# Tuning a minibinder against a bacterial helix-turn-helix domain

A tyrosine stands out from one helix of our target, offering both a flat ring to lean on and a hydroxyl for hydrogen bonds. It belongs to a bacterial DNA binding HTH (helix-turn-helix) domain-containing protein, possibly represented here by just one domain, and the binder is an 89-residue minibinder. Every structure here comes from a model, and every binding effect is predicted from those modelled interfaces rather than measured.

Target sequence: MAEGTQITPEDLDLASPFEKYEGKGLREAREELERDLIQRAISRSRGNISKAAEELGISRPTLYEMMERLKIIKKEV

Starting binder: SMSLEEIFRRVIERDFPGFTEEEIEAVIRGARRFMREEGISEEEVSEDLAYKFMNAVDWIYLYAKRHGLTADEVPPEVARNIIRAYLAQ

That tyrosine is the target's Tyr64. At the start, the binder's third helix lies against it, while the binder's Asp15, Phe16 and Pro17 cover the stretch around the target's Asn48, Ser50 and Lys51. Between these patches, the target's Arg60 pairs with the binder's Glu23.

A script picks the changes, all of them in the binder. Each trial is built on and compared with the reference, meaning the best design so far.

## Trial 1: F19W + D58E + Y61E

Together, these changes are predicted to strengthen binding. In the binder's loop, Trp19 rests on the target's Arg60 as phenylalanine did, and its indole adds a hydrogen bond to Ser50.

On the third helix, Glu58 reaches one carbon farther than aspartate. It gives up the contacts with the target's Tyr64 but keeps those with Ile49 and Ser50, adds hydrogen bonds to their backbone and forms a salt bridge with Lys74. The binder's Glu61 still lies against the target's Tyr64, now also hydrogen bonding to it and pairing with Arg60. Elsewhere, the binder's Tyr51 loses its hydrogen bond to the target's Asn48.

The richer polar network probably explains the gain, though no single change can take the credit. All three enter the reference.

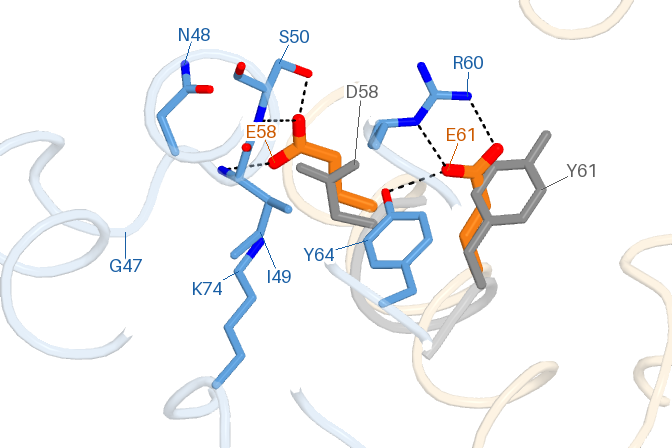
D58E and Y61E near the target's Ile49, Ser50, Arg60, Tyr64 and Lys74, with old side chains in gray, new ones in orange and target residues in blue. Each close-up shows one of several predicted models, with close polar atoms joined by dashes; the text counts only contacts that most of the models share.

## Trial 2: D15F

Predicted binding weakens sharply with D15F. Asp15, on the binder's first helix, makes a salt bridge with the target's Lys51 and a backbone hydrogen bond with Asn48. Phenylalanine has no charge to offer the lysine, which may be why the model cannot place this variant with confidence. Asp15 stays.

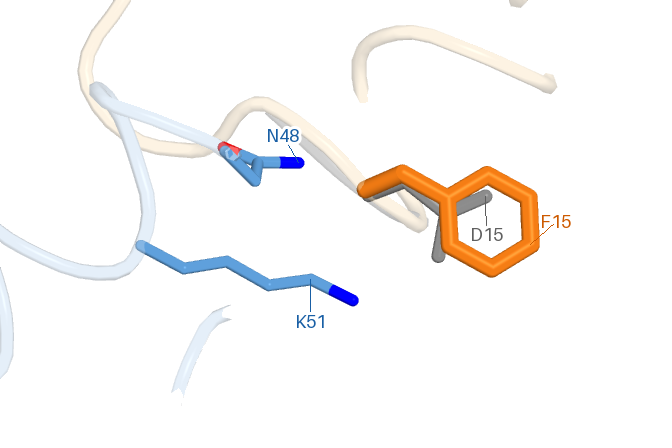
D15F laid onto the reference pose, beside the target's Asn48 and Lys51.

## Trial 3: E58K + K65D + A85P

This trio is predicted to weaken binding greatly, and no reliable pose emerges. Lysine at binder position 58 cannot accept glutamate's hydrogen bonds around the target's Ile49 and Ser50, and it would face Lys74 with a like charge. K65D puts an acid where the binder's lysine lay against the target's Tyr64 and acidic Glu65. A85P, at a position that only grazes the target's Val77, could distort the fourth helix. Any of these might be responsible, and none is kept.

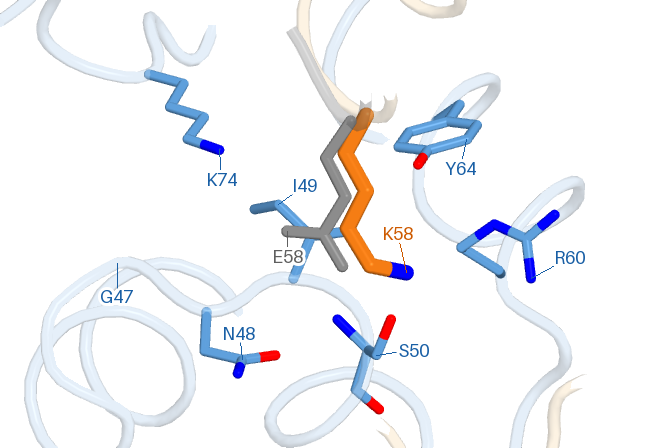
E58K overlaid on the reference pose, with the target's Ile49, Ser50, Arg60, Tyr64 and Lys74.

## Trial 4: L62P

L62P leaves predicted binding about the same. Proline usually sits poorly in a helix, yet here it touches the target's Tyr64 and Met67 just as leucine does.

The surroundings shift, however. The binder's Glu58 and Glu61 lose their salt bridges, and Glu61 its hydrogen bond to the target's Tyr64. In return, the binder's Tyr51 regains its bond to the target's Asn48, while Asp15 and Glu58 settle against the target's Lys51 and Ser50, respectively. These gains and losses may cancel. The reference keeps Leu62.

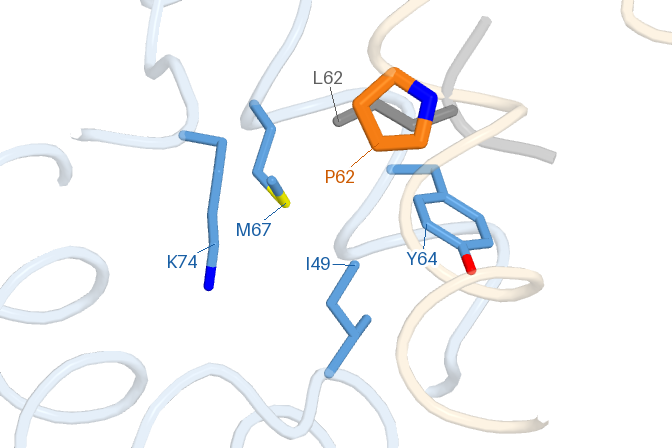
L62P among the target's Ile49, Tyr64, Met67 and Lys74.

## Trial 5: W19Y + L62H + Y86A

The prediction for this combination is much weaker binding. Tyrosine at binder position 19 may not reproduce tryptophan's hold on the target's Ser50 and Arg60. Histidine at 62 brings a polar ring to Tyr64 and Met67, and alanine at 86 removes the ring that rested on the target's Val77. With no dependable pose, these effects cannot be separated, and the set is dropped.

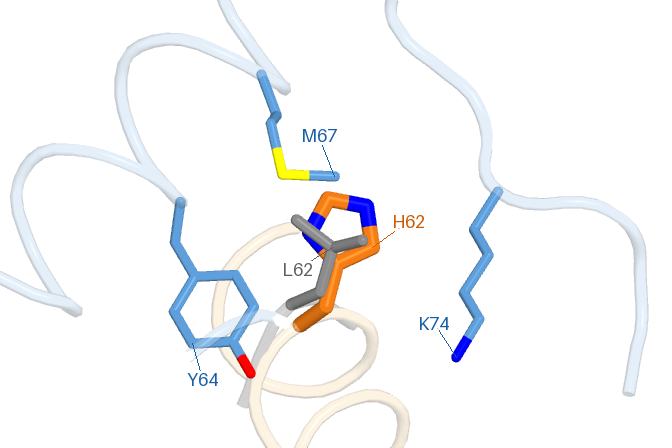
L62H next to the target's Tyr64, Met67 and Lys74.

## Trial 6: E58H + E61D

Changing both glutamates this way is predicted to weaken binding substantially. Histidine at 58 lacks the carboxylate that engages the target's Ile49, Ser50 and Lys74. Aspartate at 61 keeps the charge but is shorter, so it may struggle to reach both Arg60 and Tyr64 on the target. The pose is uncertain, and this pair cannot tell us whether aspartate alone would be tolerated. Both glutamates remain.

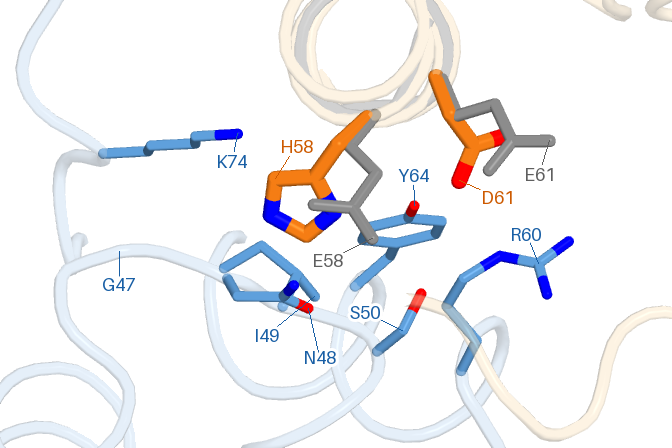
E58H and E61D placed on the reference pose, near the target's Ile49, Ser50, Arg60, Tyr64 and Lys74.

## Trial 7: E58Y + E61L

Binding is predicted to weaken markedly with this pair. Tyrosine and leucine offer greasy surface that could in principle suit the target's Ile49 and Tyr64, but they remove the charges that pair with its Lys74 and Arg60. The model finds no convincing arrangement, which suggests that bulk cannot stand in for the polar network here. The reference is unchanged.

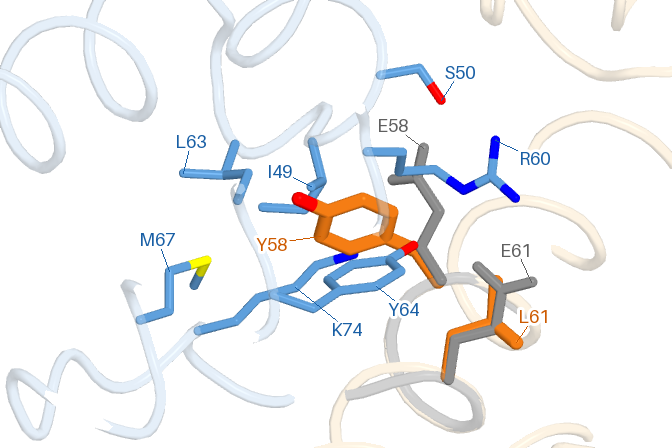
E58Y and E61L superimposed on the reference pose, with the target's Ile49, Ser50, Arg60, Tyr64 and Lys74.

## Trial 8: E61M

On its own, E61M is predicted to weaken binding. Methionine is long and flexible like glutamate and could still lie along the target's Tyr64, but it cannot form a salt bridge with Arg60 and is a poor hydrogen-bond partner. Although the variant's pose is doubtful, this isolated change suggests that Glu61 contributes through its carboxylate. The glutamate is retained.

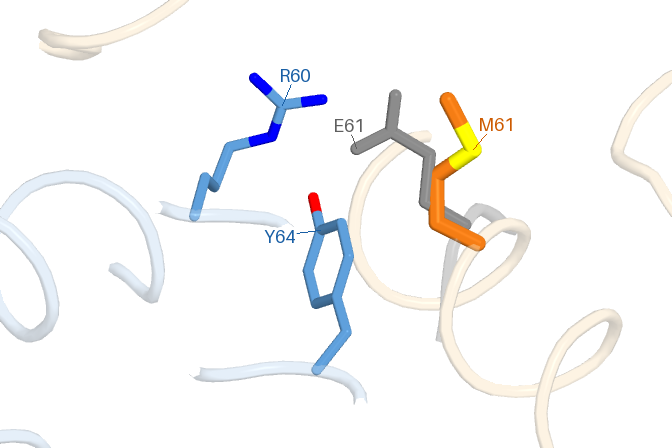
E61M beside the target's Arg60 and Tyr64.

## Trial 9: F16D

F16D brings a steep fall in predicted binding. Phe16 sits in the binder's loop, with its ring against the target's Asn48 and Ser50. Aspartate might seem a natural match for those polar neighbours, yet it yields no trustworthy pose. The ring's broad surface probably helps seat the loop in a way a small acid cannot. Phe16 stays.

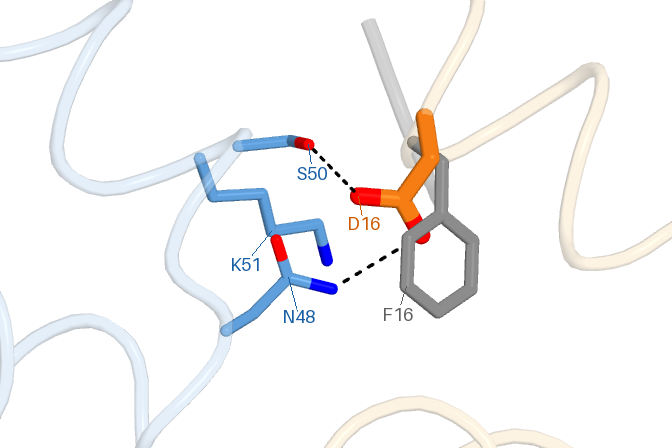
F16D with the target's Asn48, Ser50 and Lys51.

## Trial 10: F16N + W59R + R66M

These three changes are predicted to weaken binding severely, leaving the placement unresolved. Asparagine removes the binder's Phe16 ring from the target's Asn48 and Ser50, as aspartate did. On the third helix, Trp59 lies against the target's Lys74 and Glu76, and arginine would bring a positive charge close to that lysine. Methionine at 66 removes a positive charge beside the target's Glu68. The lost ring at 16 could be enough, but the others may contribute. All are discarded.

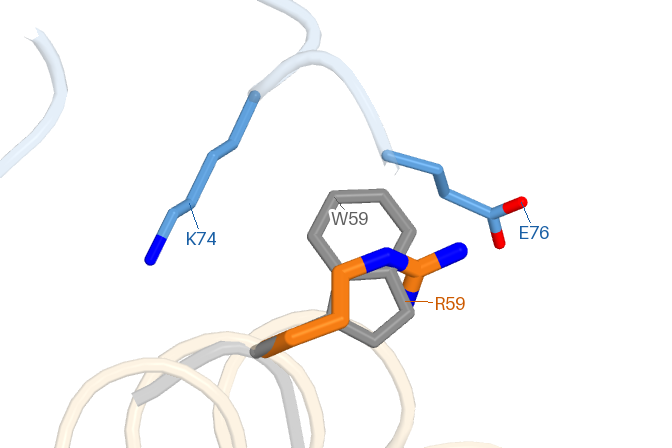
W59R laid onto the reference pose, by the target's Lys74 and Glu76.

## Trial 11: E23K

Reversing the charge with E23K is predicted to weaken binding by a wide margin. Glu23, on the binder's second helix, forms a salt bridge with the target's Arg60. Lysine would turn that attraction into repulsion, a likely reason the model settles on no clear pose. Glu23 is kept, so the binder continues to meet this arginine with acids from two helices.

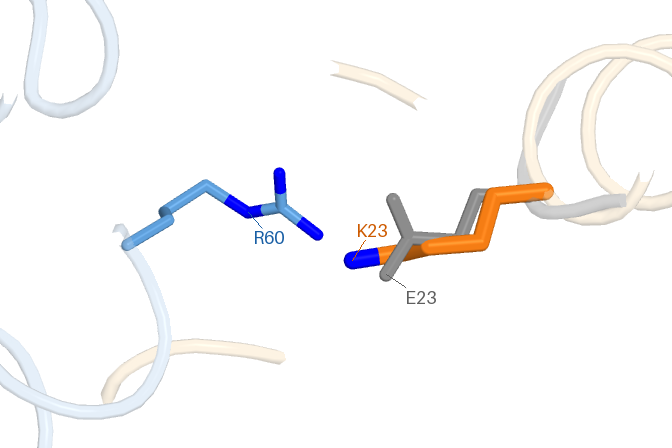
E23K overlaid on the reference pose, facing the target's Arg60.

## Trial 12: L62Y

L62Y is predicted to strengthen binding. The binder's new tyrosine keeps leucine's contacts with the target's Tyr64 and Met67, extends to Ile73 and Lys74, and hydrogen bonds to the Lys74 backbone. The binder's Glu58 gains a backbone hydrogen bond with the target's Tyr64 but loses its salt bridge to Lys74, and the binder's Arg66 eases away from the target's Glu68.

Since proline matched leucine here, the gain plausibly comes from reaching past Tyr64 and Met67 to the target's loop, which a long ring tipped with a hydroxyl can do. Tyr62 joins the reference.

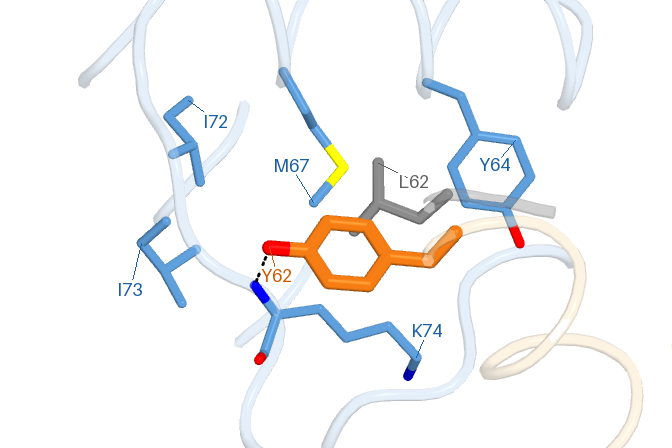
L62Y amid the target's Tyr64, Met67, Ile72, Ile73 and Lys74.

## Trial 13: F16H + P17N

A large loss of binding is predicted for this pair of loop changes. Histidine keeps a ring at 16, but a smaller, more polar one for the target's Asn48 and Ser50. Asparagine replaces Pro17, which rests on the target's Ser50, Lys51 and Glu54 and restricts the binder's backbone. Poorer packing or a looser loop could explain why no firm pose appears. Neither change is adopted.

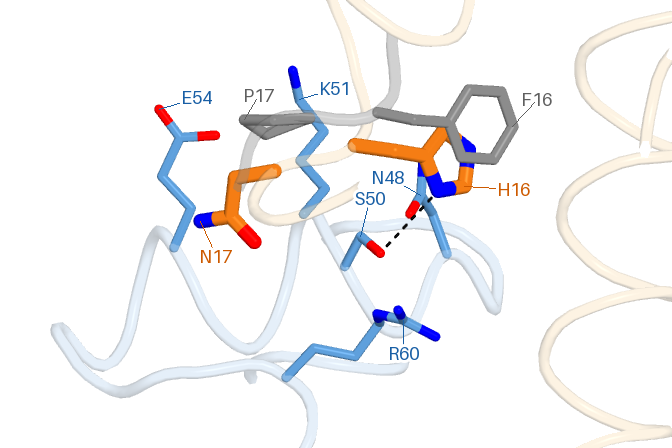
P17N and F16H near the target's Asn48, Ser50, Lys51, Glu54 and Arg60.

## Trial 14: P17E + W59D + R66H

Here predicted binding is far weaker than for the reference. Glutamate at 17 gives up proline's rigidity and puts an acid near the target's Glu54. Aspartate at 59 strips away the large ring lying along the target's Lys74, Lys75 and Glu76. The binder's Arg66 hardly reaches the target's Glu68 by now, making R66H the least obvious suspect, but the uncertain pose leaves the cause open. The reference stands.

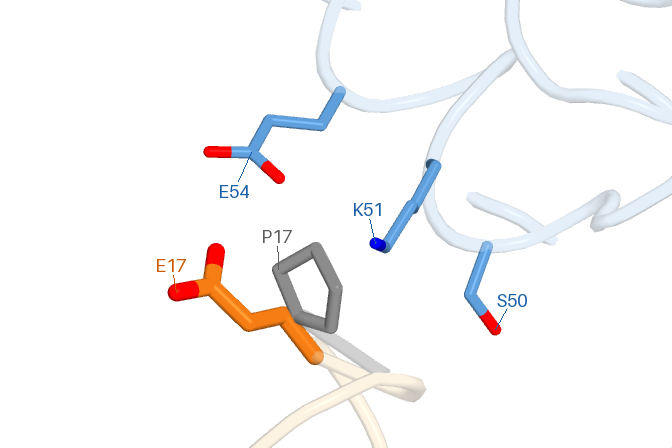
P17E beside the target's Ser50, Lys51 and Glu54.

## Trial 15: I82M

With I82M, binding is predicted to strengthen. Neither isoleucine nor methionine at this fourth-helix position makes lasting contact with the target, so direct contacts do not explain the result.

The differences appear elsewhere. The binder's Trp59 leaves the target's Lys75 and Glu76 and meets the hydrophobic Ile42. The binder's Asp15 leans on the target's Lys51, and its Tyr51 recovers the hydrogen bond to Asn48, while Tyr62 loses its bond to the target's Lys74 backbone. Methionine may subtly alter how the binder's helices sit together. Met82 is carried forward.

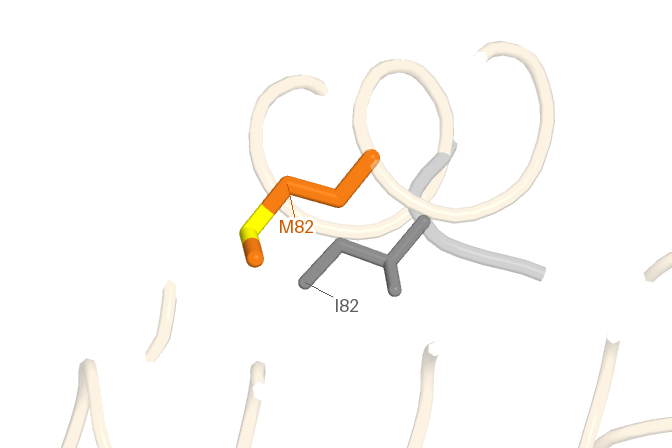
I82M, with no target residue close enough to be drawn.

## Trial 16: D15L + E61R + K65N

This set is predicted to weaken binding drastically, with no credible pose. Leucine at 15 removes the salt bridge to the target's Lys51, and arginine at 61 confronts the target's Arg60 with a like charge. Both echo earlier single changes that removed these acids. Asparagine at 65 shortens a side chain lying against the target's Tyr64, Glu65 and Glu68, with an effect we cannot isolate. None is kept.

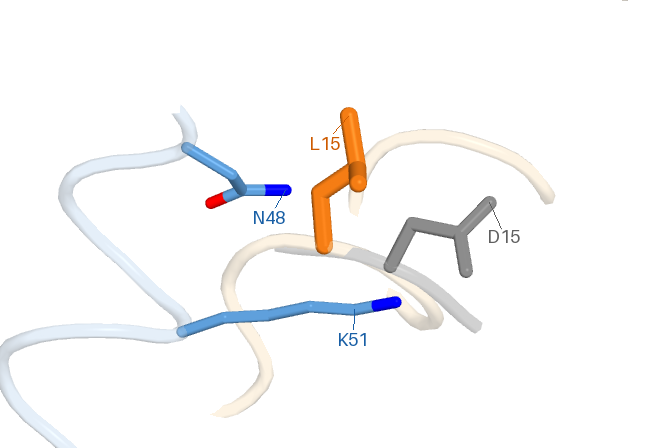
D15L placed on the reference pose, next to the target's Asn48 and Lys51.

## Trial 17: K65V + A71I

The two changes together are predicted to strengthen binding. The binder's Val65 keeps lysine's packing against the target's Tyr64 and Glu68 but no longer touches Glu65. Position 71, in a binder loop, has no persistent target contact as either alanine or isoleucine. Meanwhile, the binder's Glu58 comes to rest on the target's Arg60, and Tyr62 gains a hydrogen bond to the Glu68 backbone.

A compact nonpolar side chain may suit the target's tyrosine ring, or Ile71 may steady the binder. The trial cannot distinguish these, and both changes enter the reference.

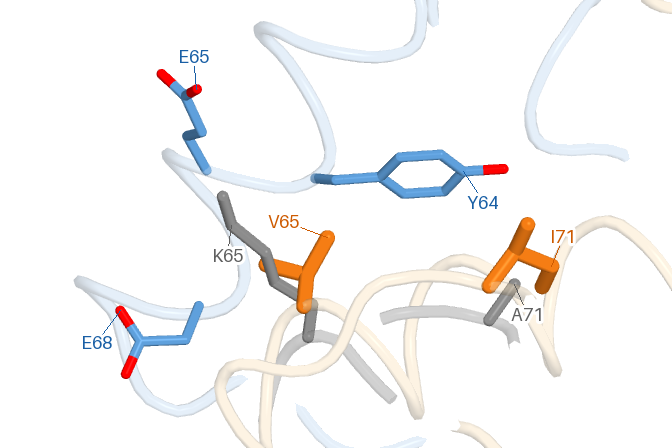
K65V and A71I, with the target's Tyr64, Glu65 and Glu68.

## What this target wants from a binder

The best design is the one from trial 17, carrying F19W + D58E + Y61E + L62Y + K65V + A71I + I82M. It is predicted to bind far more strongly than the starting design, and its interface is modelled with confidence.

Final binder: SMSLEEIFRRVIERDFPGWTEEEIEAVIRGARRFMREEGISEEEVSEDLAYKFMNAVEWIEYYAVRHGLTIDEVPPEVARNMIRAYLAQ

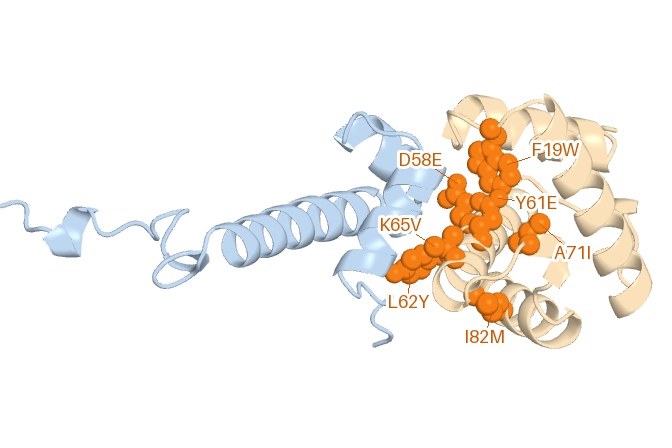
The whole final complex, with the target in pale blue, the binder in pale orange and side chains that differ from the start as orange spheres.

The predictions favor acids facing the target's positive charges: the binder's Asp15 for Lys51, and its Glu23 and Glu61 for Arg60. Each loses predicted binding when replaced alone. Glutamate is also favored at 58, hydrogen bonding around the target's Ile49 and Ser50, although it only ever changed alongside other positions.

Rings supply much of the packing. In the binder's loop, the predictions favor Phe16 on the target's Asn48 and Ser50 and, with less direct evidence, Pro17 on Ser50 and Glu54 and Trp19 on Ser50 and Arg60. On the third helix, Trp59 ends up against the target's Ile42, Ile49, Met67 and Lys74. The binder's Tyr62, supported by a single change, covers the target's Tyr64 and Met67 and hydrogen bonds to the backbone of Met67, Glu68 and Ile72. Valine fits at 65, with its credit shared with Ile71, and Met82 suggests that positions away from the interface are worth exploring.

The predictions argue against removing or reversing the binder's acids at 15, 23 and 61, and against trading the Phe16 ring for a small polar side chain. More tentatively, they discourage replacing Pro17, Glu58 or Trp59. What they favor overall is well-placed carboxylates for the target's Lys51 and Arg60, with aromatic side chains packed around them.